# Antibody Fv variants against a Polaribacter response regulator

The target was a response regulator receiver domain-containing protein from Polaribacter.

Target sequence: MLQKKVKILLIENDEMEIFKFKRALSSKFSDFTIIFANNGKEALSILENCFPDIILLDLNMPDINGFDFLTNVKNLSQIKHIPIIVLTTSNNINDIKKCYKLGIAGYLLKSLNDEDYLIKINKIMKYWSVNDFIRK

Starting Fv, numbered sequentially along each chain: VH: QVQLVQSGAEVKKPGASVKVSCKASGYSLININIHWVRQAPGQGLEWMGRINYSFGDTKYAPRLQDRVTMTRDTSTSTVYMELSSLRSEDTAVYYCARSHVDYISIDYWGQGTTVTVSS VL: DVVMTQSPLSLPVTLGQPASISCKSSQSLLVLPTISLLNWFQQRPGQSPRRLIYEASIRASGVPDRFSGSGSGTDFTLKISRVEAEDVGVYYCMQSFQRPWTFGQGTRLEIK

Co-folded model of the target and the binder:
Amino acid sequence: MLQKKVKILLIENDEMEIFKFKRALSSKFSDFTIIFANNGKEALSILENCFPDIILLDLNMPDINGFDFLTNVKNLSQIKHIPIIVLTTSNNINDIKKCYKLGIAGYLLKSLNDEDYLIKINKIMKYWSVNDFIRK
Amino acid sequence: QVQLVQSGAEVKKPGASVKVSCKASGYSLININIHWVRQAPGQGLEWMGRINYSFGDTKYAPRLQDRVTMTRDTSTSTVYMELSSLRSEDTAVYYCARSHVDYISIDYWGQGTTVTVSS
Amino acid sequence: DVVMTQSPLSLPVTLGQPASISCKSSQSLLVLPTISLLNWFQQRPGQSPRRLIYEASIRASGVPDRFSGSGSGTDFTLKISRVEAEDVGVYYCMQSFQRPWTFGQGTRLEIK
């Protein structure tokens, strides 16, 4: 029986953050495939031909156009169903409200402490690992 | 085998520019950064910056950011480093070097390109 | 910038004897509780650098097991259990934790 791997699109432009995310997954969740995009525009280009099961989005990027990405995904019938989890340093309540209005599946602050980061990533991945996804 | 093959030695006058090439071969260049590191005669190593091969985005050392430009040509698997407004202290061996985004470390080095800046 | 300080800068060693090189960083190189982004390179005379160790203690492929790395955070050590003639060269530590990436001054290993 083939086990389904969960496909994650990580939208992040900081190589250290990408490294931390991959290492947080490594020992406990070997059933994930990770695809990277450096910004929302590249993420939309990837999404034309690749359908991940979940999207992790960092709003705190140099061009800070994560909201444009959320708006674009919401308007695209083939991908608007994909759950988007925001994982970012922004604690701005207006950012949180705006993201939820755009239909995100979760908003999580990145921890300043690496041990807390590991705990959060573990909790997120435990939840999503038992989810059923729309695949096709 | 991963290989990084650099262009040949250059002799330049102060105020000129130099453009060194680094051709990558071997395995996939997806998720690869190409770094440039220089070594003045009898001196240690100085990181100059890097370019992400797939996306072309760059990060430069602050001391050099106004004089260095890195580009890539995906059709030829080649990365370029250009250093402008050359001075005698820019005389060095210039290395390209590779890292994979999964391992924040340099795993392979080119053979080096000697650039001599003399009046 | 993270300052990397090596000691000694010159290391004469008798063939077959152990060698030890220290590298200290001006700030912690830890990412996640167990990973230190500290690298060791060897540069033989007239050659390009070659990676020996990454993440403080992981030996790169093809590197003899007489080379080992240890340490965490700010204090790191490269050890050669028995020095061979081919080990002559300059050894550099490098932090890859924060841009710009920075190197130690180098340690010249010589056979005496």
């Amino acid at each position: 029986m083939l086990q389904k791997k969960v496909k994650i699109l990580l939208i992040e432009n900081d190589e250290m953050e990408i490294f931390k995310f991959k290492r947080a997954l490594s020992s406990k969740f070997s059933d994930f495939t990770i695809i990277f995009a450096n910004n929302g525009k590249e993420a939309l280009s990837i999404l034309e031909n690749c359908f991940p099961d979940i999207i992790l989005l960092d709003l705190n990027m140099p061009d800070i156009n994560g909201f444009d990405f959320l708006t674009n995904v919401k308007n695209l019938s083939q991908i608007k169903h994909i759950p988007i989890i925001v994982l970012t340093t922004s604690n701005n309540i207006n950012d949180i409200k705006k993201c939820y209005k755009l239909g995100i599946a979760g908003y999580l602050l990145k921890s300043l402490n690496d041990e807390d980061y590991l705990i959060k990533i573990n909790k997120i991945m435990k939840y999503w690992s038992v989810n059923d996804f729309i695949r096709k | 085998q991963v290989q990084l093959v650099q262009s040949g030695a250059e002799v330049k006058k102060p105020g000129a520019s130099v453009k060194v090439s680094c051709k990558a071969s071997g395995y996939s260049l997806i998720n690869i950064n190409i770094h440039w590191v220089r070594q003045a005669p009898g001196q240690g190593l100085e990181w100059m910056g890097r370019i992400n091969y797939s996306f072309g985005d760059t990060k430069y050392a602050p001391r050099l950011q106004d004089r260095v430009t890195m580009t890539r040509d995906t059709s030829t698997s080649t990365v370029y480093m250009e250093l402008s407004s050359l001075r005698s202290e820019d005389t060095a061996v210039y290395y390209c070097a590779r890292s994979h985004v999964d391992y924040i470390s340099i795993d392979y080095w080119g053979q080096g390109t000697t650039v001599t800046v003399s009046s | 910038d993270v300052v990397m300080t090596q000691s000694p800068l010159s290391l004469p060693v008798t063939l077959g004897q152990p060698a030890s090189i220290s590298c200290k960083s001006s700030q912690s190189l830890l990412v996640l509780p167990t990973i230190s982004l500290l690298n060791w390179f060897q540069q033989r005379p007239g050659q390009s650098p070659r990676r020996l160790i990454y993440e403080a203690s992981i030996r790169a492929s093809g590197v003899p097991d007489r080379f080992s790395g240890s340490g965490s955070g700010t204090d790191f050590t490269l050890k050669i259990s028995r020095v061979e003639a081919e080990d002559v060269g300059v050894y550099y530590c490098m932090q890859s934790f924060q841009r710009p990436w920075t190197f130690g001054q180098g340690t010249r290993l010589e056979i005496k």

All structures and effects on binding came from computational prediction, and none was measured.

## CDR-H2 and the CDR-L1 tip

The first candidate combined H:F55S and L:P33L (H: and L: mark the binder's heavy and light chains; target residues have no prefix). H:Phe55 had rested against Asn38 and Glu42, and L:Pro33 against Leu118. Predicted affinity was higher, and this candidate became the current lead. H:Ser55 kept only Asn38, whereas L:Leu33 reached Asp114, Glu115 and Leu118. Elsewhere, L:Leu32 gained Tyr117, H:Ile104 gained Glu15, and L:Arg99 formed a salt bridge with Asp14. Broader CDR-L1 packing may explain the gain, although neither mutation was tested alone.

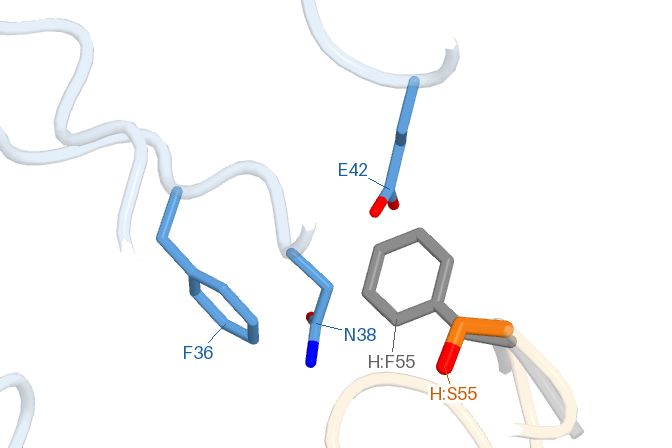
H:F55S near Phe36, Asn38 and Glu42, with the old side chain gray, the new one orange and target residues blue. The close-ups each come from a single predicted structure, whose polar contacts are dashed; the text counts only contacts that most of the models share.

## CDR-H3 and CDR-L3

H:D102G and H:Y103R replaced an aspartate salt-bridged to Lys22 and a tyrosine that grazed Phe19 and Arg23. The calculation placed this candidate about level with the current lead, which was retained. Glycine gave up the bridge, and H:Arg103 brought a like charge near Lys22, suggesting that charge pairing there mattered little.

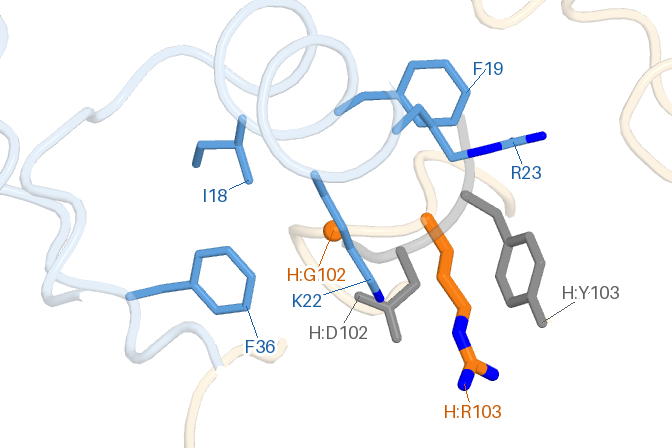
H:D102G and H:Y103R beside Phe19, Lys22 and Arg23.

The next candidate carried H:I104G and L:W101Y. H:Ile104 had contacted Glu15 and Phe19, while L:Trp101 had no consistent partner. Predicted binding was essentially unchanged, and neither mutation was kept. H:Gly104 lost its contacts, L:Tyr101 only brushed Glu15, and H:Ser55 left Asn38. New interactions may have compensated: H:Arg50 hydrogen-bonded to the Asn13 backbone, H:Asn52 met Asn38, and H:Asp102 met Phe36.

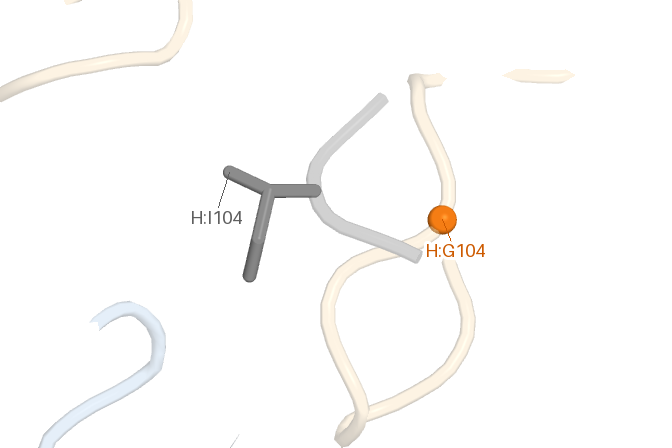
H:I104G, with the previous binder superimposed on the new pose.

H:I104M changed the same isoleucine, and L:R99I replaced an arginine that bridged to Asp14 and Glu15. The pair performed comparably in silico, leaving the current lead in place. Methionine kept Phe19, L:Ile99 made no lasting contact, and H:Asp102 gained a backbone hydrogen bond to Arg23. The arginine's salt bridges appeared dispensable in this setting.

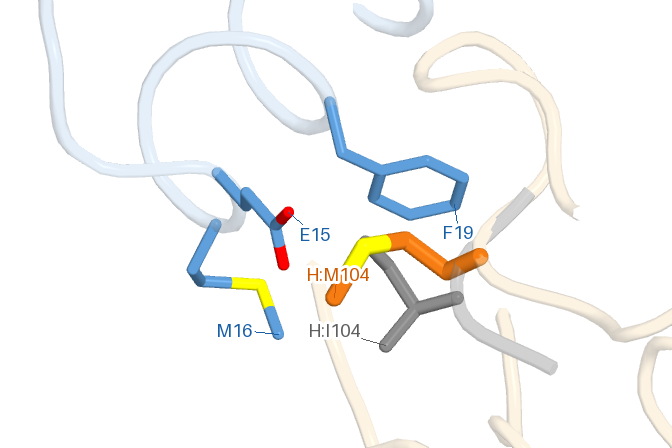
H:I104M with Glu15, Met16 and Phe19.

## The helix bearing Phe19, Lys20 and Arg23

H:N31V was paired with L:L32K. H:Asn31 had skimmed Phe36, while L:Leu32 lay among Lys20, Arg23, Ala24, Asp114, Tyr117 and Leu118, with a backbone hydrogen bond to Asp114. The candidate was predicted to bind far worse than the current lead. It could not be placed reliably on the target, so its contacts offered no explanation.

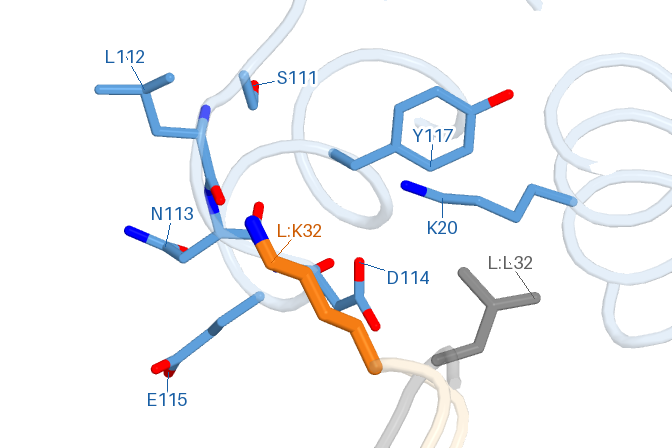
L:L32K overlaid on the earlier design's pose, near Lys20, Asp114 and Tyr117.

L:L32K then appeared with H:Y103T, at the tyrosine lightly touching Phe19 and Arg23. This combination was strongly disfavored by the calculation. H:Thr103 had no stable contact. L:Lys32 kept the backbone hydrogen bond but packed only against Lys20 and Arg23, and neighboring L:Leu33 lost Leu118. The shared lysine was the likely cause of both declines, since it put a positive charge between basic residues in place of hydrophobic packing.

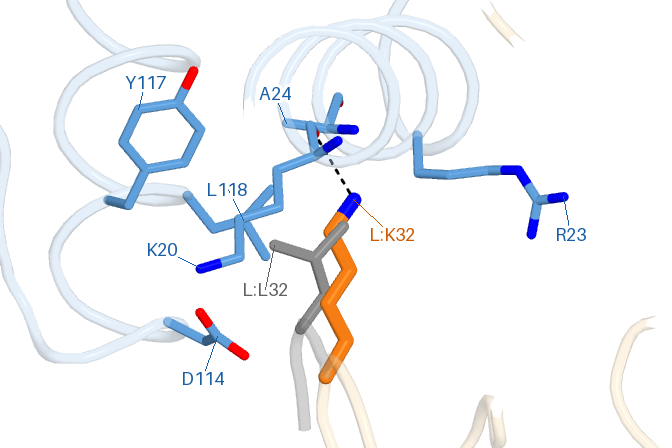
L:L32K among Lys20, Arg23, Asp114, Tyr117 and Leu118.

L:I35D and L:R99Y altered an isoleucine lying against Phe19 and Arg23 and the arginine paired with Asp14 and Glu15. Predicted affinity was lower. L:Asp35 still touched Phe19 and formed a salt bridge with Arg23, while L:Tyr99 packed against Glu15 and hydrogen-bonded to it. Because losing L:Arg99 had been tolerated earlier, the cost may have come from desolvating a carboxylate beside Phe19.

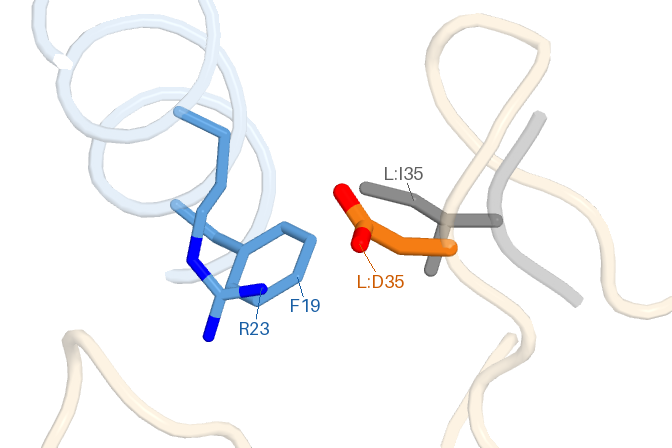
L:I35D next to Phe19 and Arg23.

H:D102I replaced the partner of Lys22, and L:V31Y a valine contacting Met16, Phe19 and Lys20. The result was a poorer predicted binder. H:Ile102 lay against Lys22 and Phe36. L:Tyr31 kept the valine's partners and hydrogen-bonded to the Met16 backbone, but L:Leu32 lost Tyr117. The larger ring may have displaced its neighbor.

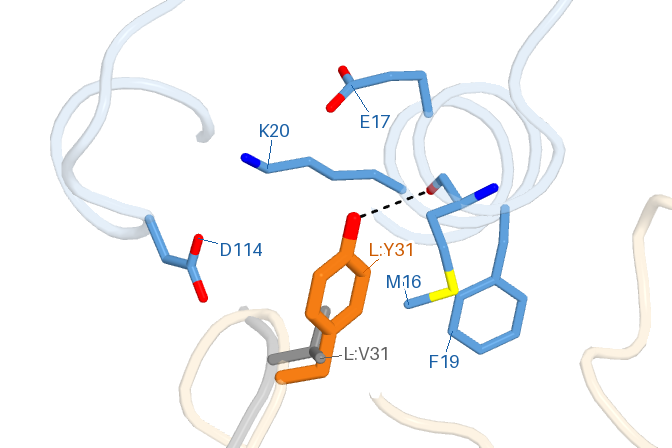
L:V31Y with Met16, Phe19 and Lys20.

## The surfaces around Glu15 and Glu115

H:N33L and H:I104L changed an asparagine hydrogen-bonded to Glu15 and the isoleucine touching Glu15 and Phe19. This candidate outperformed the current lead in silico and replaced it. H:Leu33 packed against Glu15, H:Leu104 spanned Glu15, Met16 and Phe19, and H:Asp102 gained Phe36. Fuller nonpolar coverage of the helix plausibly helped, although the two contributions could not be separated.

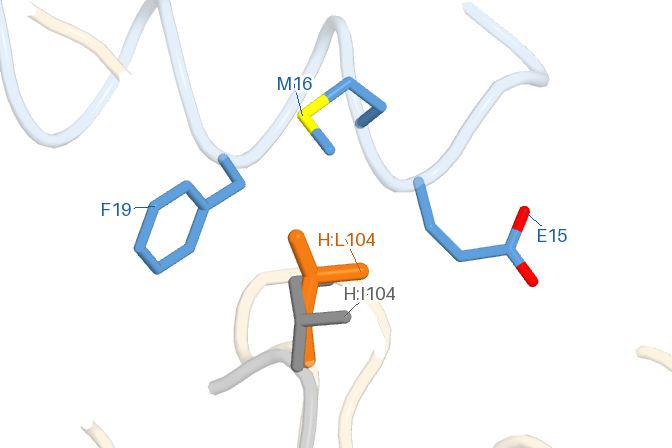
H:I104L beside Glu15, Met16 and Phe19.

On that background, L:L33D and L:R99P replaced a leucine contacting Glu115 and Leu118 and the arginine bridging to Asp14 and Glu15. The calculation disfavored the pair. L:Asp33 sat near the similarly charged Asp114, and L:Pro99 had no regular partner, though H:Lys59 took over the salt bridges. Repulsion and lost packing at L:33 were the likelier cause.

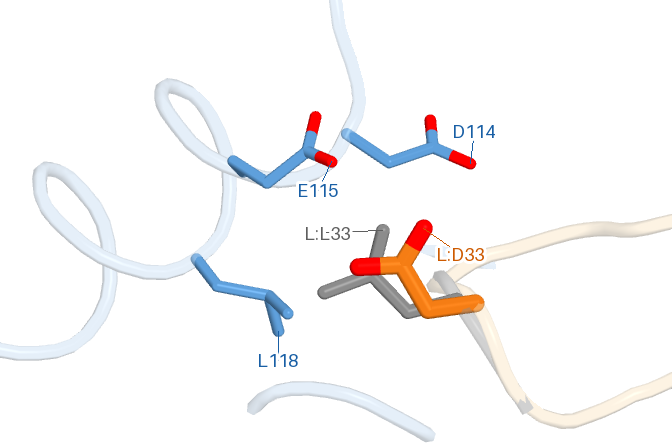
L:L33D near Asp114, Glu115 and Leu118.

H:V101I and H:L104P changed a valine on Phe36 and the leucine covering Glu15, Met16 and Phe19. Predicted affinity stayed about the same, and the current lead stood. Proline kept Met16 and Phe19, H:Ile101 added Ile18, and H:Tyr103 settled against Phe19, perhaps offsetting the lost Glu15 contact.

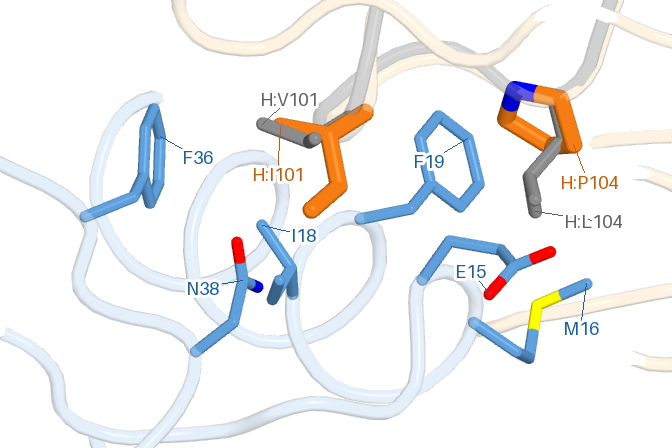
H:L104P and H:V101I with Met16, Ile18, Phe19 and Phe36.

H:L104A changed that leucine again, while L:L33P restored the starting proline where leucine had touched Glu115 and Leu118. The candidate underperformed in silico by a wide margin. H:Ala104 scarcely reached Met16 and Phe19, and L:Pro33 held only Leu118. Since glycine had been tolerated at H:104 in another background, the proline, or thinner packing at both sites together, seemed the more probable cause.

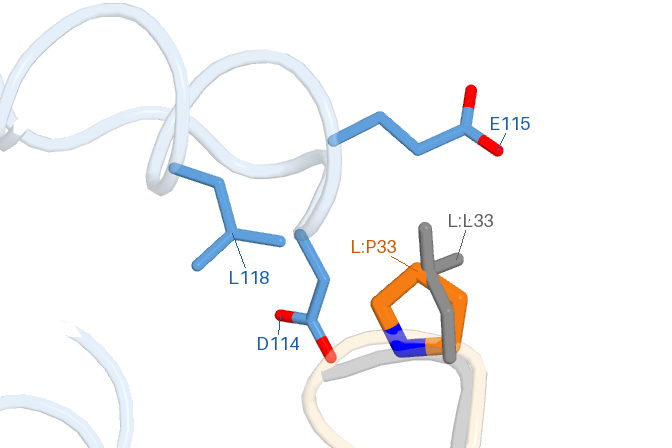
L:L33P beside Asp114, Glu115 and Leu118.

## CDR-L1 and the Asn38 loop

L:L30H and L:L32H replaced one leucine grazing Asp114 and another nestled among Lys20, Arg23, Asp114, Tyr117 and Leu118. This candidate was predicted to bind worse. L:His30 made no persistent contact, L:His32 retained only Arg23 and the backbone hydrogen bond, and L:Leu33 lost Leu118. A flat, polar ring probably fitted the L:32 site less well than leucine.

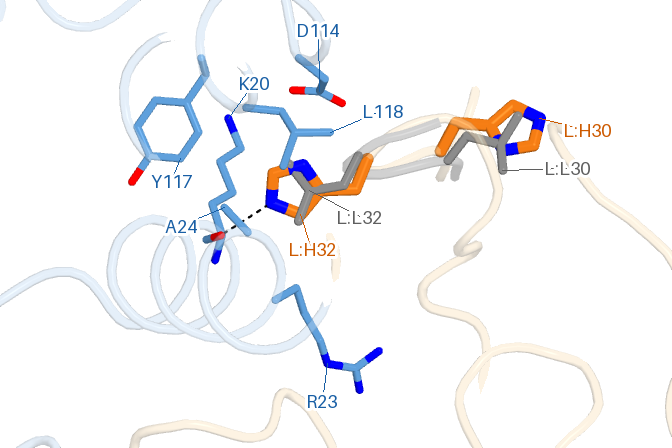
L:L32H and L:L30H with Lys20, Arg23, Asp114, Tyr117 and Leu118.

H:L104S and L:L32Q substituted the leucine on Glu15, Met16 and Phe19 and the one reaching from Lys20 and Arg23 to Tyr117 and Leu118. Predicted affinity was much lower. Serine touched only Phe19, glutamine kept Lys20, Leu118 and the backbone hydrogen bond, and L:Val31 lost Met16. The result again suggested a need for nonpolar packing at L:32, though serine may have contributed.

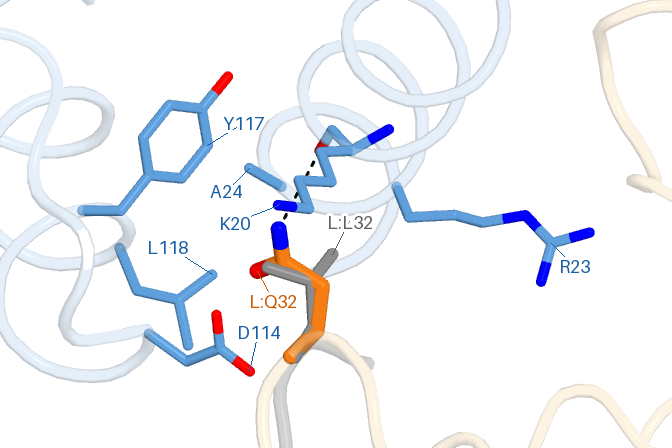
L:L32Q among Lys20, Arg23, Asp114, Tyr117 and Leu118.

H:S55H and L:L37F changed a serine hydrogen-bonded to Asn38 and a leucine against Met16 and Phe19. The candidate was a far poorer predicted binder. Histidine hydrogen-bonded to Asn38 and Glu42, and phenylalanine kept the leucine's partners. However, H:Val101 and H:Asp102 lost Phe36, and L:Val31 lost Phe19. Added bulk at either site may have shifted the surrounding loops.

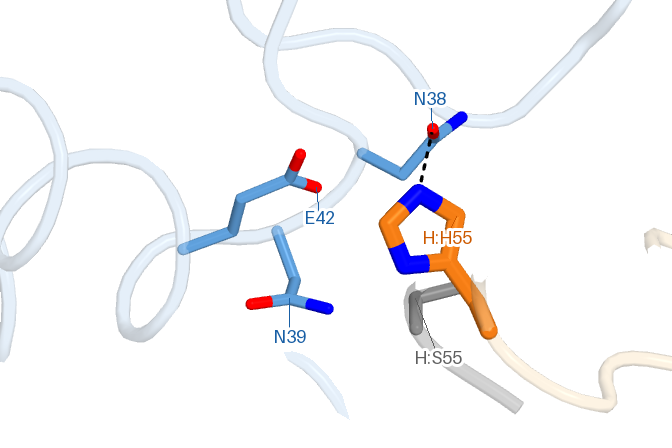
H:S55H near Asn38, Asn39 and Glu42.

## The whole interface

The best design carried H:N33L, H:F55S, H:I104L and L:P33L. It was predicted to bind far better than the starting Fv, and its interface was modelled with confidence.

Final sequence: VH: QVQLVQSGAEVKKPGASVKVSCKASGYSLINILIHWVRQAPGQGLEWMGRINYSSGDTKYAPRLQDRVTMTRDTSTSTVYMELSSLRSEDTAVYYCARSHVDYLSIDYWGQGTTVTVSS VL: DVVMTQSPLSLPVTLGQPASISCKSSQSLLVLLTISLLNWFQQRPGQSPRRLIYEASIRASGVPDRFSGSGSGTDFTLKISRVEAEDVGVYYCMQSFQRPWTFGQGTRLEIK

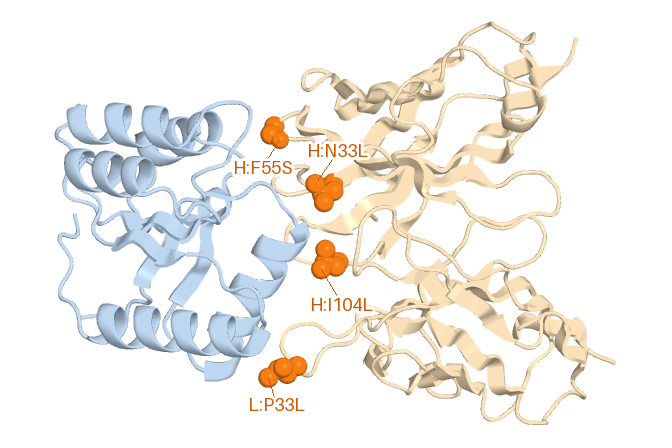
The final complex, with the target pale blue, the binder pale orange and side chains that differ from the start as orange spheres.

The predictions favored aliphatic CDR-L1 side chains spanning two target helices. The clearest preference was for leucine at L:32, between Lys20 and Arg23 on one side and Asp114, Tyr117 and Leu118 on the other, with a second leucine at L:33. L:Val31, L:Ile35, L:Leu37 and H:Leu104 covered the patch around Met16 and Phe19, although H:104 accepted several substitutes. The favored design also placed leucine at H:33 against Glu15 and a small polar residue at H:55 beside Asn38.

Salt bridges from H:Arg50 to Glu15 and from L:Glu55 to Arg23 were present but untested, whereas those from H:Asp102 and L:Arg99 appeared replaceable. With the caveat that all mutations came in pairs, the predictions argued against polar or charged residues at L:32, aspartate or proline at L:33, aspartate at L:35, and aromatic bulk at L:31, L:37 or H:55.